The target is the tellurite resistance protein TerB from Glycomycetaceae, or possibly one domain of it. Its largely helical surface mixes greasy side chains with charged ones, so a binder has to cover the first without stranding the second away from water. All structures and binding effects here come from computation, not measurement.

Target sequence: MASNQLIRDLVRAIALGDGAKMKELNNQLPDADRNDYVIHVAAMFAGVAGHVFEQDQSATAVREFVDKMSFAYRNANPPFKPLAMEAICRGLLGEDHLLDEVSAVDQLDMEILAIRLIVDQYPAVSAQLESYLNDAEVLAAEWQSEE

Starting binder: MSLRELLSAAFGERNPFVSDAGLDRFYRRLMRRLEKEFPDEAERNRAIKAIFSEGGSAKKILA

Co-folded model of the target and the binder:
């Protein structure tokens, strides 16, 4: 049912920091496809975060990444939530109970911000952006096909 | 095909440390939390849409 191409274009716009395109495509996305969109964002985040933590999954590595986000979004309104982002990263890495303190809307928002920052600041990810988008689409499709 | 096999196909070696069980819990927990926070489907869809349009990620990224 989902328009995979529209969702992929929206996730690409997020990754490239194209806010005007993000807004345009978000407005075009049918309500029926919103769950699929959430799934694709989560899949993309897992992929690019996998690169970030490939060599070091420690709490220290997570805090260093969250510090990068805090600096990048230091002027954000509403303010960036570093404790929420830390819980999200650690949840991805296996400590999923930490997500009990993070609202679903905050998790989605933080994943979107992380996708943008990782693509912006990790050249190996940006150089292979279409590969990361392909991989996220495959994972999202598998999650969607589960009954 | 197992979730682990799918992750290998999707991410190859770029994401070898993320367990299939952990990733499955991460995704399913998010979906469960959305339904808990917004039991009404229309309200849930509006909340997801609003992340970009009402002071969320799009404003932060544009800034």
């Amino acid at each position: 049912m989902a328009s995979n191409q529209l969702i992929r274009d929206l996730v690409r716009a997020i990754a490239l920091g194209d806010g005007a395109k993000m807004k345009e495509l978000n407005n075009q996305l049918p309500d029926a496809d919103r769950n699929d969109y959430v799934i694709h964002v989560a899949a993309m985040f897992a992929g690019v975060a996998g690169h970030v933590f490939e060599q070091d999954q420690s709490a220290t590595a997570v805090r260093e990444f969250v510090d990068k986000m805090s600096f990048a979004y230091r002027n954000a309104n509403p303010p960036f939530k570093p404790l929420a982002m830390e819980a999200i990263c650690r949840g991805l890495l296996g400590e999923d109970h930490l997500l009990d303190e993070v609202s679903a809307v905050d998790q989605l928002d933080m994943e979107i911000l992380a996708i943008r920052l990782i693509v912006d600041q990790y050249p190996a990810v940006s150089a292979q952006l279409e590969s990361y988008l392909n991989d996220a689409e495959v994972l999202a499709a598998e999650w969607q096909s589960e009954e | 095909m197992s979730l682990r096999e799918l992750l290998s196909a999707a991410f190859g070696e770029r994401n070898p440390f993320v367990s299939d069980a952990g990733l499955d819990r991460f995704y399913r927990r998010l979906m469960r939390r959305l339904e808990k926070e917004f039991p009404d489907e229309a309200e849930r869809n509006r909340a997801i849409k609003a992340i970009f349009s009402e002071g969320g990620s799009a404003k932060k990224i544009l800034a």

This 63-residue minibinder begins without a reliably predicted position on the target. Each trial mutates the best design so far and is compared with it. Residues belong to the binder unless assigned to the target.

## Trial 1: Position 26

Is F26K an upgrade? Prediction: no, a downgrade. An aromatic ring in helix 2 becomes a charged chain, perhaps costing hydrophobic packing, though neither design docks convincingly. The starting design stays.

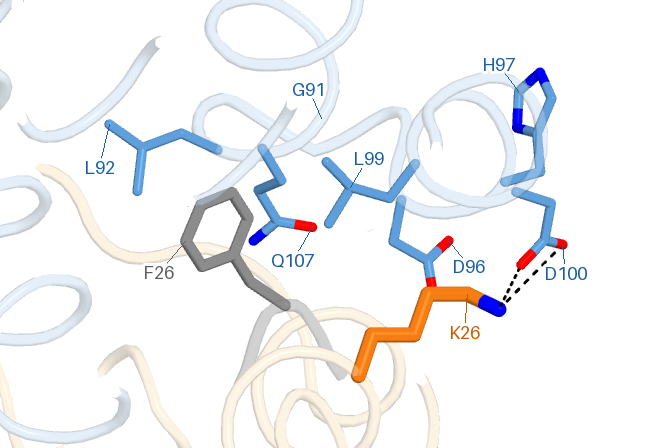
F26K near target Leu92, Asp96 and Leu99, with the old side chain gray, the new one orange and target residues blue. The close-ups each come from a single predicted structure, whose polar contacts are dashed; the text goes by what most predictions agree on, which may be fewer bonds.

## Trial 2: Positions 23 and 48

Is L23I/I48Y expected to enhance or reduce affinity? Prediction: reduce it. Helix 2 gains a beta-branched residue and helix 3 a bulky aromatic. Without a dependable pose, neither can be singled out.

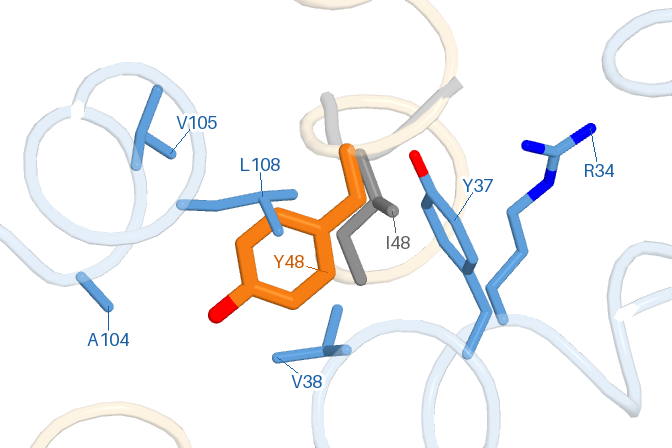
I48Y near target Arg34, Tyr37 and Val38.

## Trial 3: Position 26

Does binding get better or worse with F26L? Prediction: most likely neither, so it is not kept. The pose remains uncertain, but leucine's advantage over lysine suggests that this position prefers a hydrophobic residue.

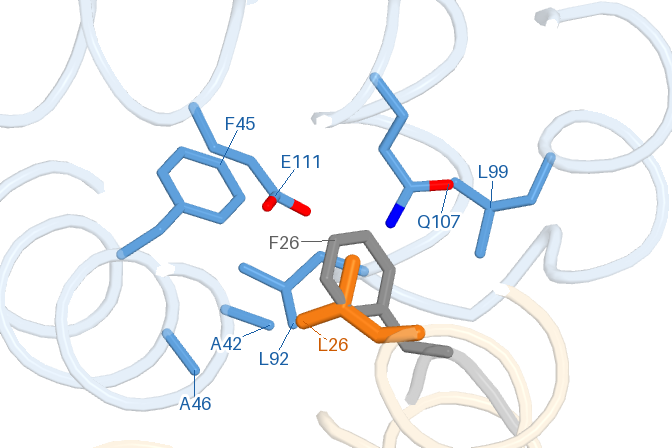
F26L near target Phe45, Leu92 and Leu99.

## Trial 4: Position 37

Is E37L an upgrade? Prediction: no, a step down. Helix 2 loses a carboxylate and gains a greasy side chain, with no trustworthy contacts to explain the result.

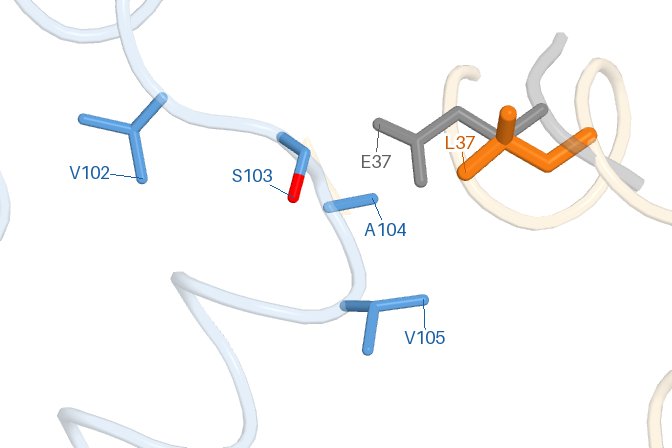
E37L near target Ser103, Ala104 and Val105.

## Trial 5: Position 44

Should R44D raise or lower affinity? Prediction: lower it. The mutation turns a positive charge in helix 3 negative. Both placements are uncertain, so the cause is too.

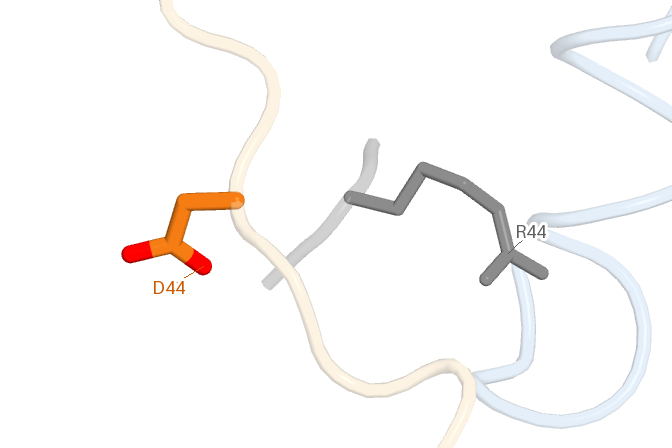
R44D, with the old binder laid onto the new pose and no target residue close enough to draw.

## Trial 6: Positions 45 and 51

Does binding to the target get worse or better with N45E/I51W? Prediction: worse, most likely. Helix 3 takes on both an acid and a large indole ring. With docking unresolved, either could be responsible.

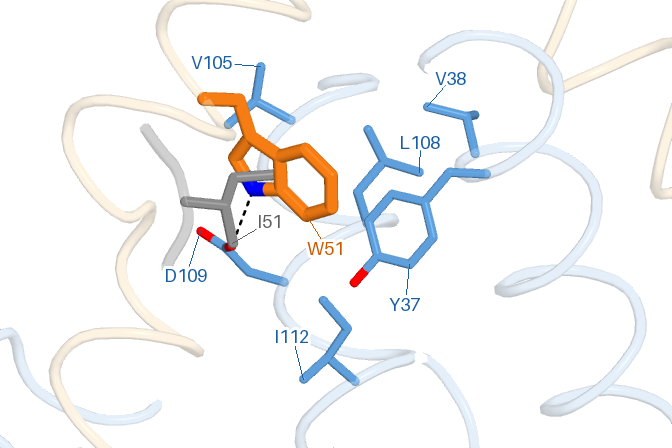
I51W near target Val105, Leu108 and Ile112.

## Trial 7: Positions 17 and 51

Is F17Y/I51V an upgrade? Prediction: no, more of a sidegrade. Adding a hydroxyl in a loop and trimming a carbon from helix 3 leaves the pose unsettled. The starting design still stands.

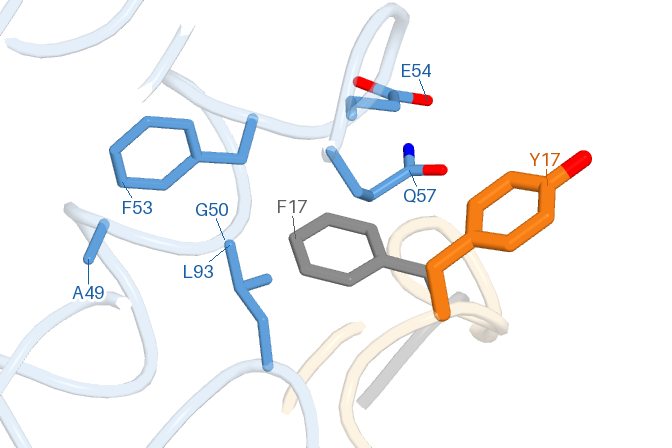
F17Y near target Phe53, Glu54 and Leu93.

## Trial 8: Position 24

Is D24R expected to enhance or reduce affinity? Prediction: enhance it. The binder now has a credible pose, in which Arg24 on helix 2 forms salt bridges with target Glu142 and Glu146 and rests against the latter. Aspartate would plausibly be repelled by those acids. D24R is carried forward.

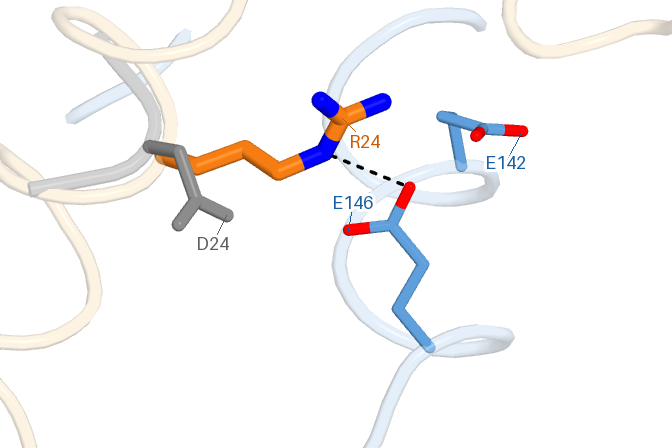
D24R with target Glu142 and Glu146.

## Trial 9: Positions 27 and 29

Does binding improve or worsen with Y27R/R29H? Prediction: it most likely worsens. In helix 2, Tyr27 lies against target Trp143 and hydrogen-bonds to its backbone, while Arg29 touches target Asp96 and Leu99 and pairs with Asp100. Replacing both leaves no reliable pose, and either loss could matter.

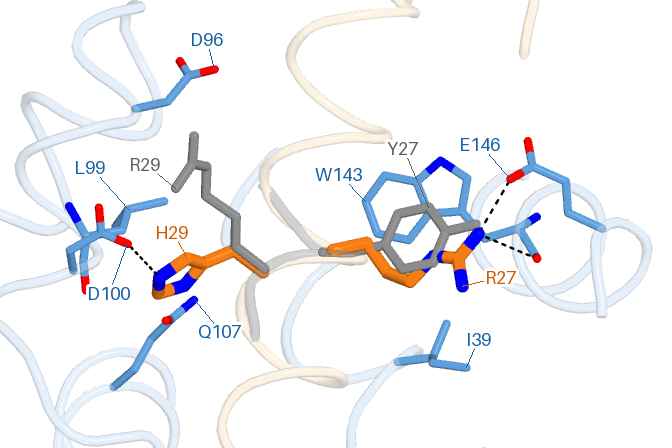
Y27R/R29H near target Asp96, Asp100 and Trp143.

## Trial 10: Position 42

Is A42E an upgrade? Prediction: no, a sideways move, and it is not kept. Neither alanine nor glutamate at this helix 3 position touches the target consistently, which may explain the indifference despite small contact shifts elsewhere.

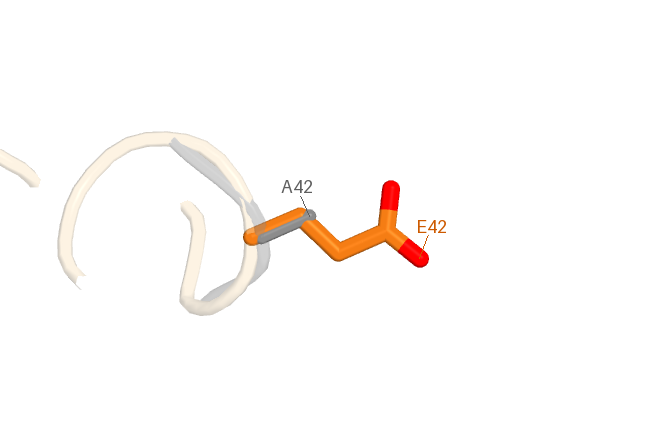
A42E, with no target residue close enough to draw.

## Trial 11: Position 49

Should K49R strengthen or weaken binding? Prediction: weaken it. Lys49 in helix 3 hydrogen-bonds through its backbone to target Asn26 and lies against the like-charged target Arg34. With arginine, the pose becomes uncertain. Its bulkier positive group may be harder to accommodate there.

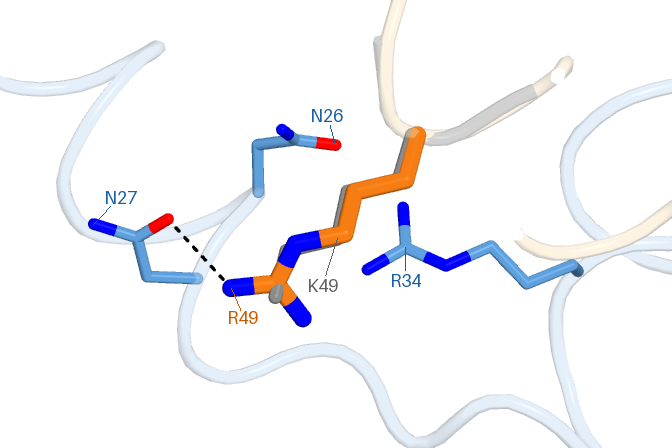
K49R near target Asn26, Asn27 and Arg34.

## Trial 12: Positions 59 and 61

Does binding get better or worse with K59F/I61A? Prediction: most likely far better. Beforehand, Lys59 has no lasting target contact, while Ile61 sits against target Gly17, Met22, Ile112, Leu113 and Arg116. Afterward, Phe59 takes over most of that patch and also reaches target Ile14 and Gly19, while Ala61 moves to target Tyr73.

The end of helix 3 appears to reseat, with a broad ring covering nonpolar surface. Elsewhere, Phe52 gains target Val41 and Leu30 gains target Leu108, although Tyr27 loses its hydrogen bond. The mutations share the credit, and both are carried forward.

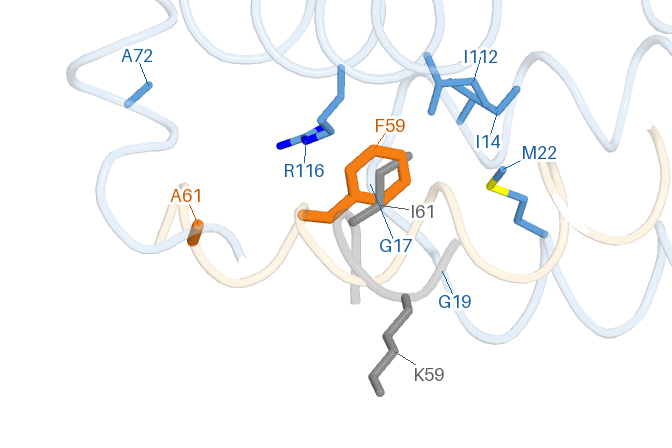
K59F/I61A near target Ile14, Met22, Ile112 and Arg116, with the old binder laid onto the new pose.

## Trial 13: Positions 18 and 45

Is V18I/N45E an upgrade? Prediction: no, a downgrade. Ile18 in the loop makes fuller contact with target Leu92, which Val18 only grazes. However, Glu45 puts a negative charge beside target Asp31, where Asn45 is neutral. That repulsion may outweigh the added packing, though the two are not tested separately.

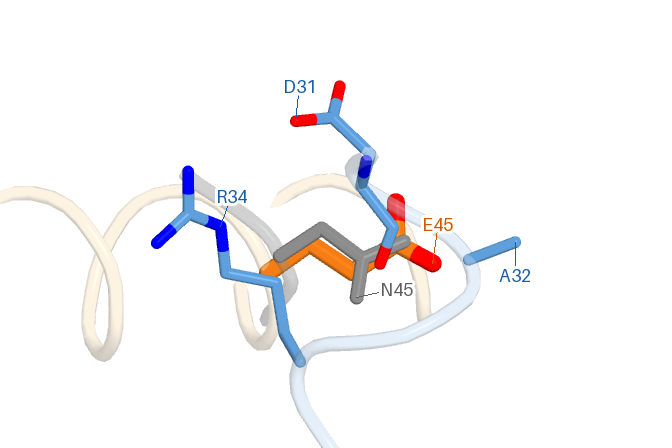
N45E near target Asp31 and Arg34.

## Trial 14: Position 18

Is V18L expected to enhance or reduce affinity? Prediction: enhance it. Leucine reaches farther than valine, turning a glancing touch with target Leu92 into real packing, probably burying more nonpolar surface. Isoleucine reaches it too, but comes paired with N45E. V18L is carried forward.

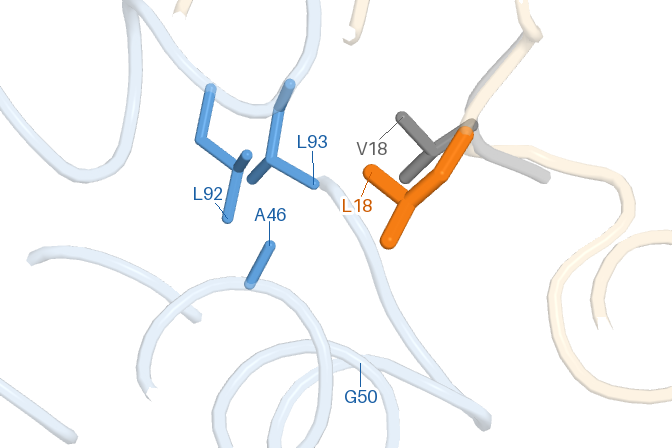
V18L near target Ala46, Leu92 and Leu93.

## Trial 15: Positions 45 and 61

Does binding to the target get worse or better with N45Y/A61I? Prediction: worse, most likely. Tyr45 adds target Arg34 to the existing Asp31 contact, and Ile61 adds target Leu113 to Tyr73 and Ala76. Yet Phe26 loses target Ile88, and Leu30 trades target Leu108 for Val38. The extra bulk may disturb the fit elsewhere.

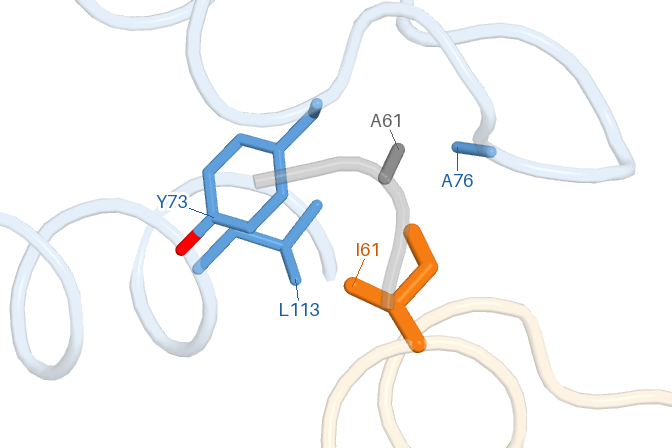
A61I near target Tyr73, Ala76 and Leu113, with the old binder laid onto the new pose.

## Trial 16: Positions 9 and 61

Is A9P/A61I an upgrade? Prediction: no, a step down. Position 9 stays clear of the target, but proline may distort helix 1, and Ser8 loses its hydrogen bond to target Glu142. Ile61 again reaches target Leu113 while Leu30 loses target Leu108. The repetition casts suspicion on A61I without isolating it.

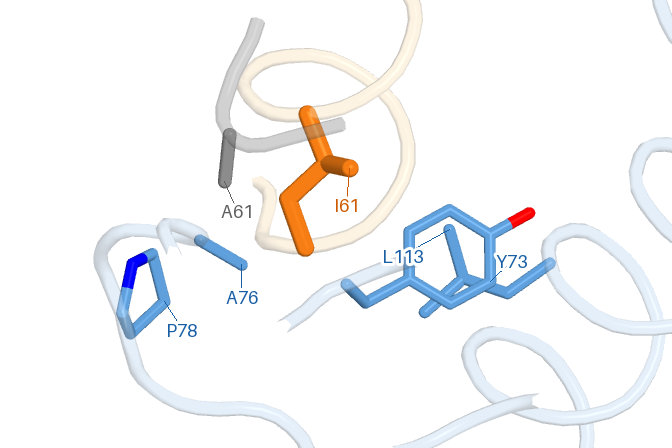
A61I near target Tyr73, Pro78 and Leu113, with the old binder laid onto the new pose.

## Trial 17: Position 34

Should L34Q raise or lower affinity? Prediction: lower it. Leu34 in helix 2 nestles against target Val38 and Ala104. Glutamine keeps Ala104 and hydrogen-bonds to target Asn35, but gives up Val38, as does nearby Met31. The new bond apparently cannot repay the lost hydrophobic packing.

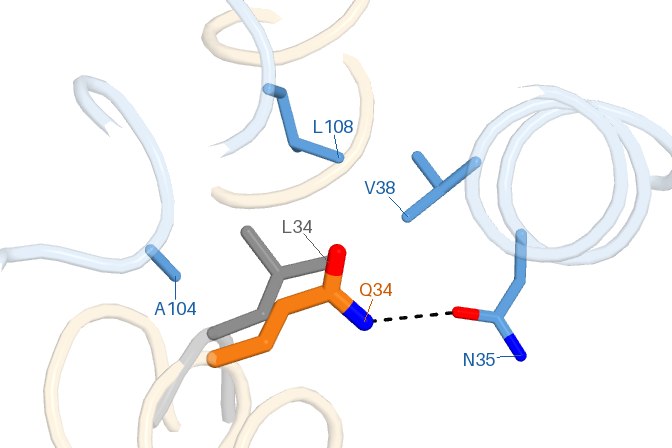
L34Q near target Asn35, Val38 and Ala104.

## Trial 18: Position 58

Does binding improve or worsen with A58I? Prediction: it most likely worsens. Ala58 in helix 3 touches target Tyr73, whereas isoleucine meets target Leu113 instead. The branched chain may fit less comfortably, though this exchange alone does not explain the decline.

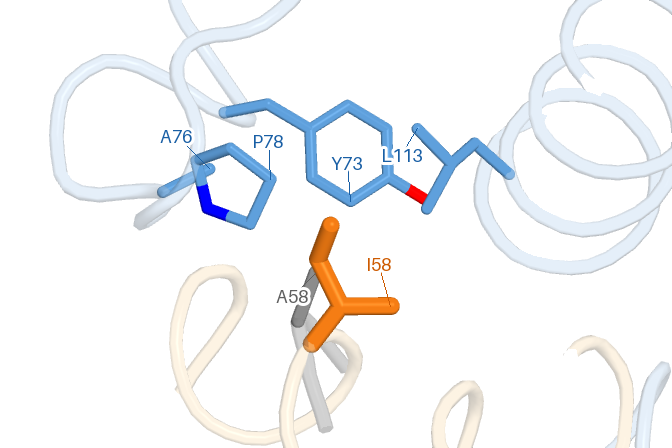
A58I near target Tyr73 and Leu113.

## What this target wants

The best design overall carries V18L/D24R/K59F/I61A. It has a confidently modelled interface and is predicted to bind far better than the start.

Final binder: MSLRELLSAAFGERNPFLSDAGLRRFYRRLMRRLEKEFPDEAERNRAIKAIFSEGGSAFKALA

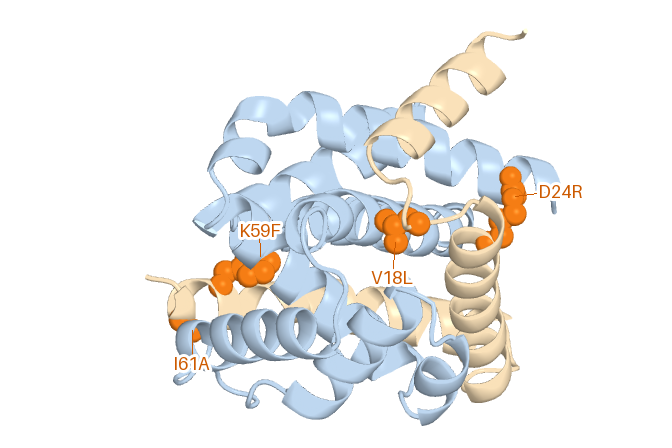
The final complex, with the target pale blue, the binder pale orange and side chains that differ from the start as orange spheres.

The predictions favor a broad hydrophobic interface. Leu18 and Phe26 cover target Leu92, Leu34 meets target Val38, and Phe52 and Phe59 share target Ile14, Met22 and Ile112. These positions appear to need nonpolar side chains, with alanine preferred near target Tyr73 at 58 and, less certainly, 61.

Around that core, the models favor complementary charges, such as Arg29 against target Asp100, and retain Tyr27 against target Trp143. Arginine beats aspartate at 24, although its early salt bridges are not among the final contacts.

The predictions discourage lysine at 26, glutamine at 34, arginine at 49 and, tentatively, an acid at 45 facing target Asp31. Extra bulk looks useful where it reaches nonpolar surface without displacing packing that is already there.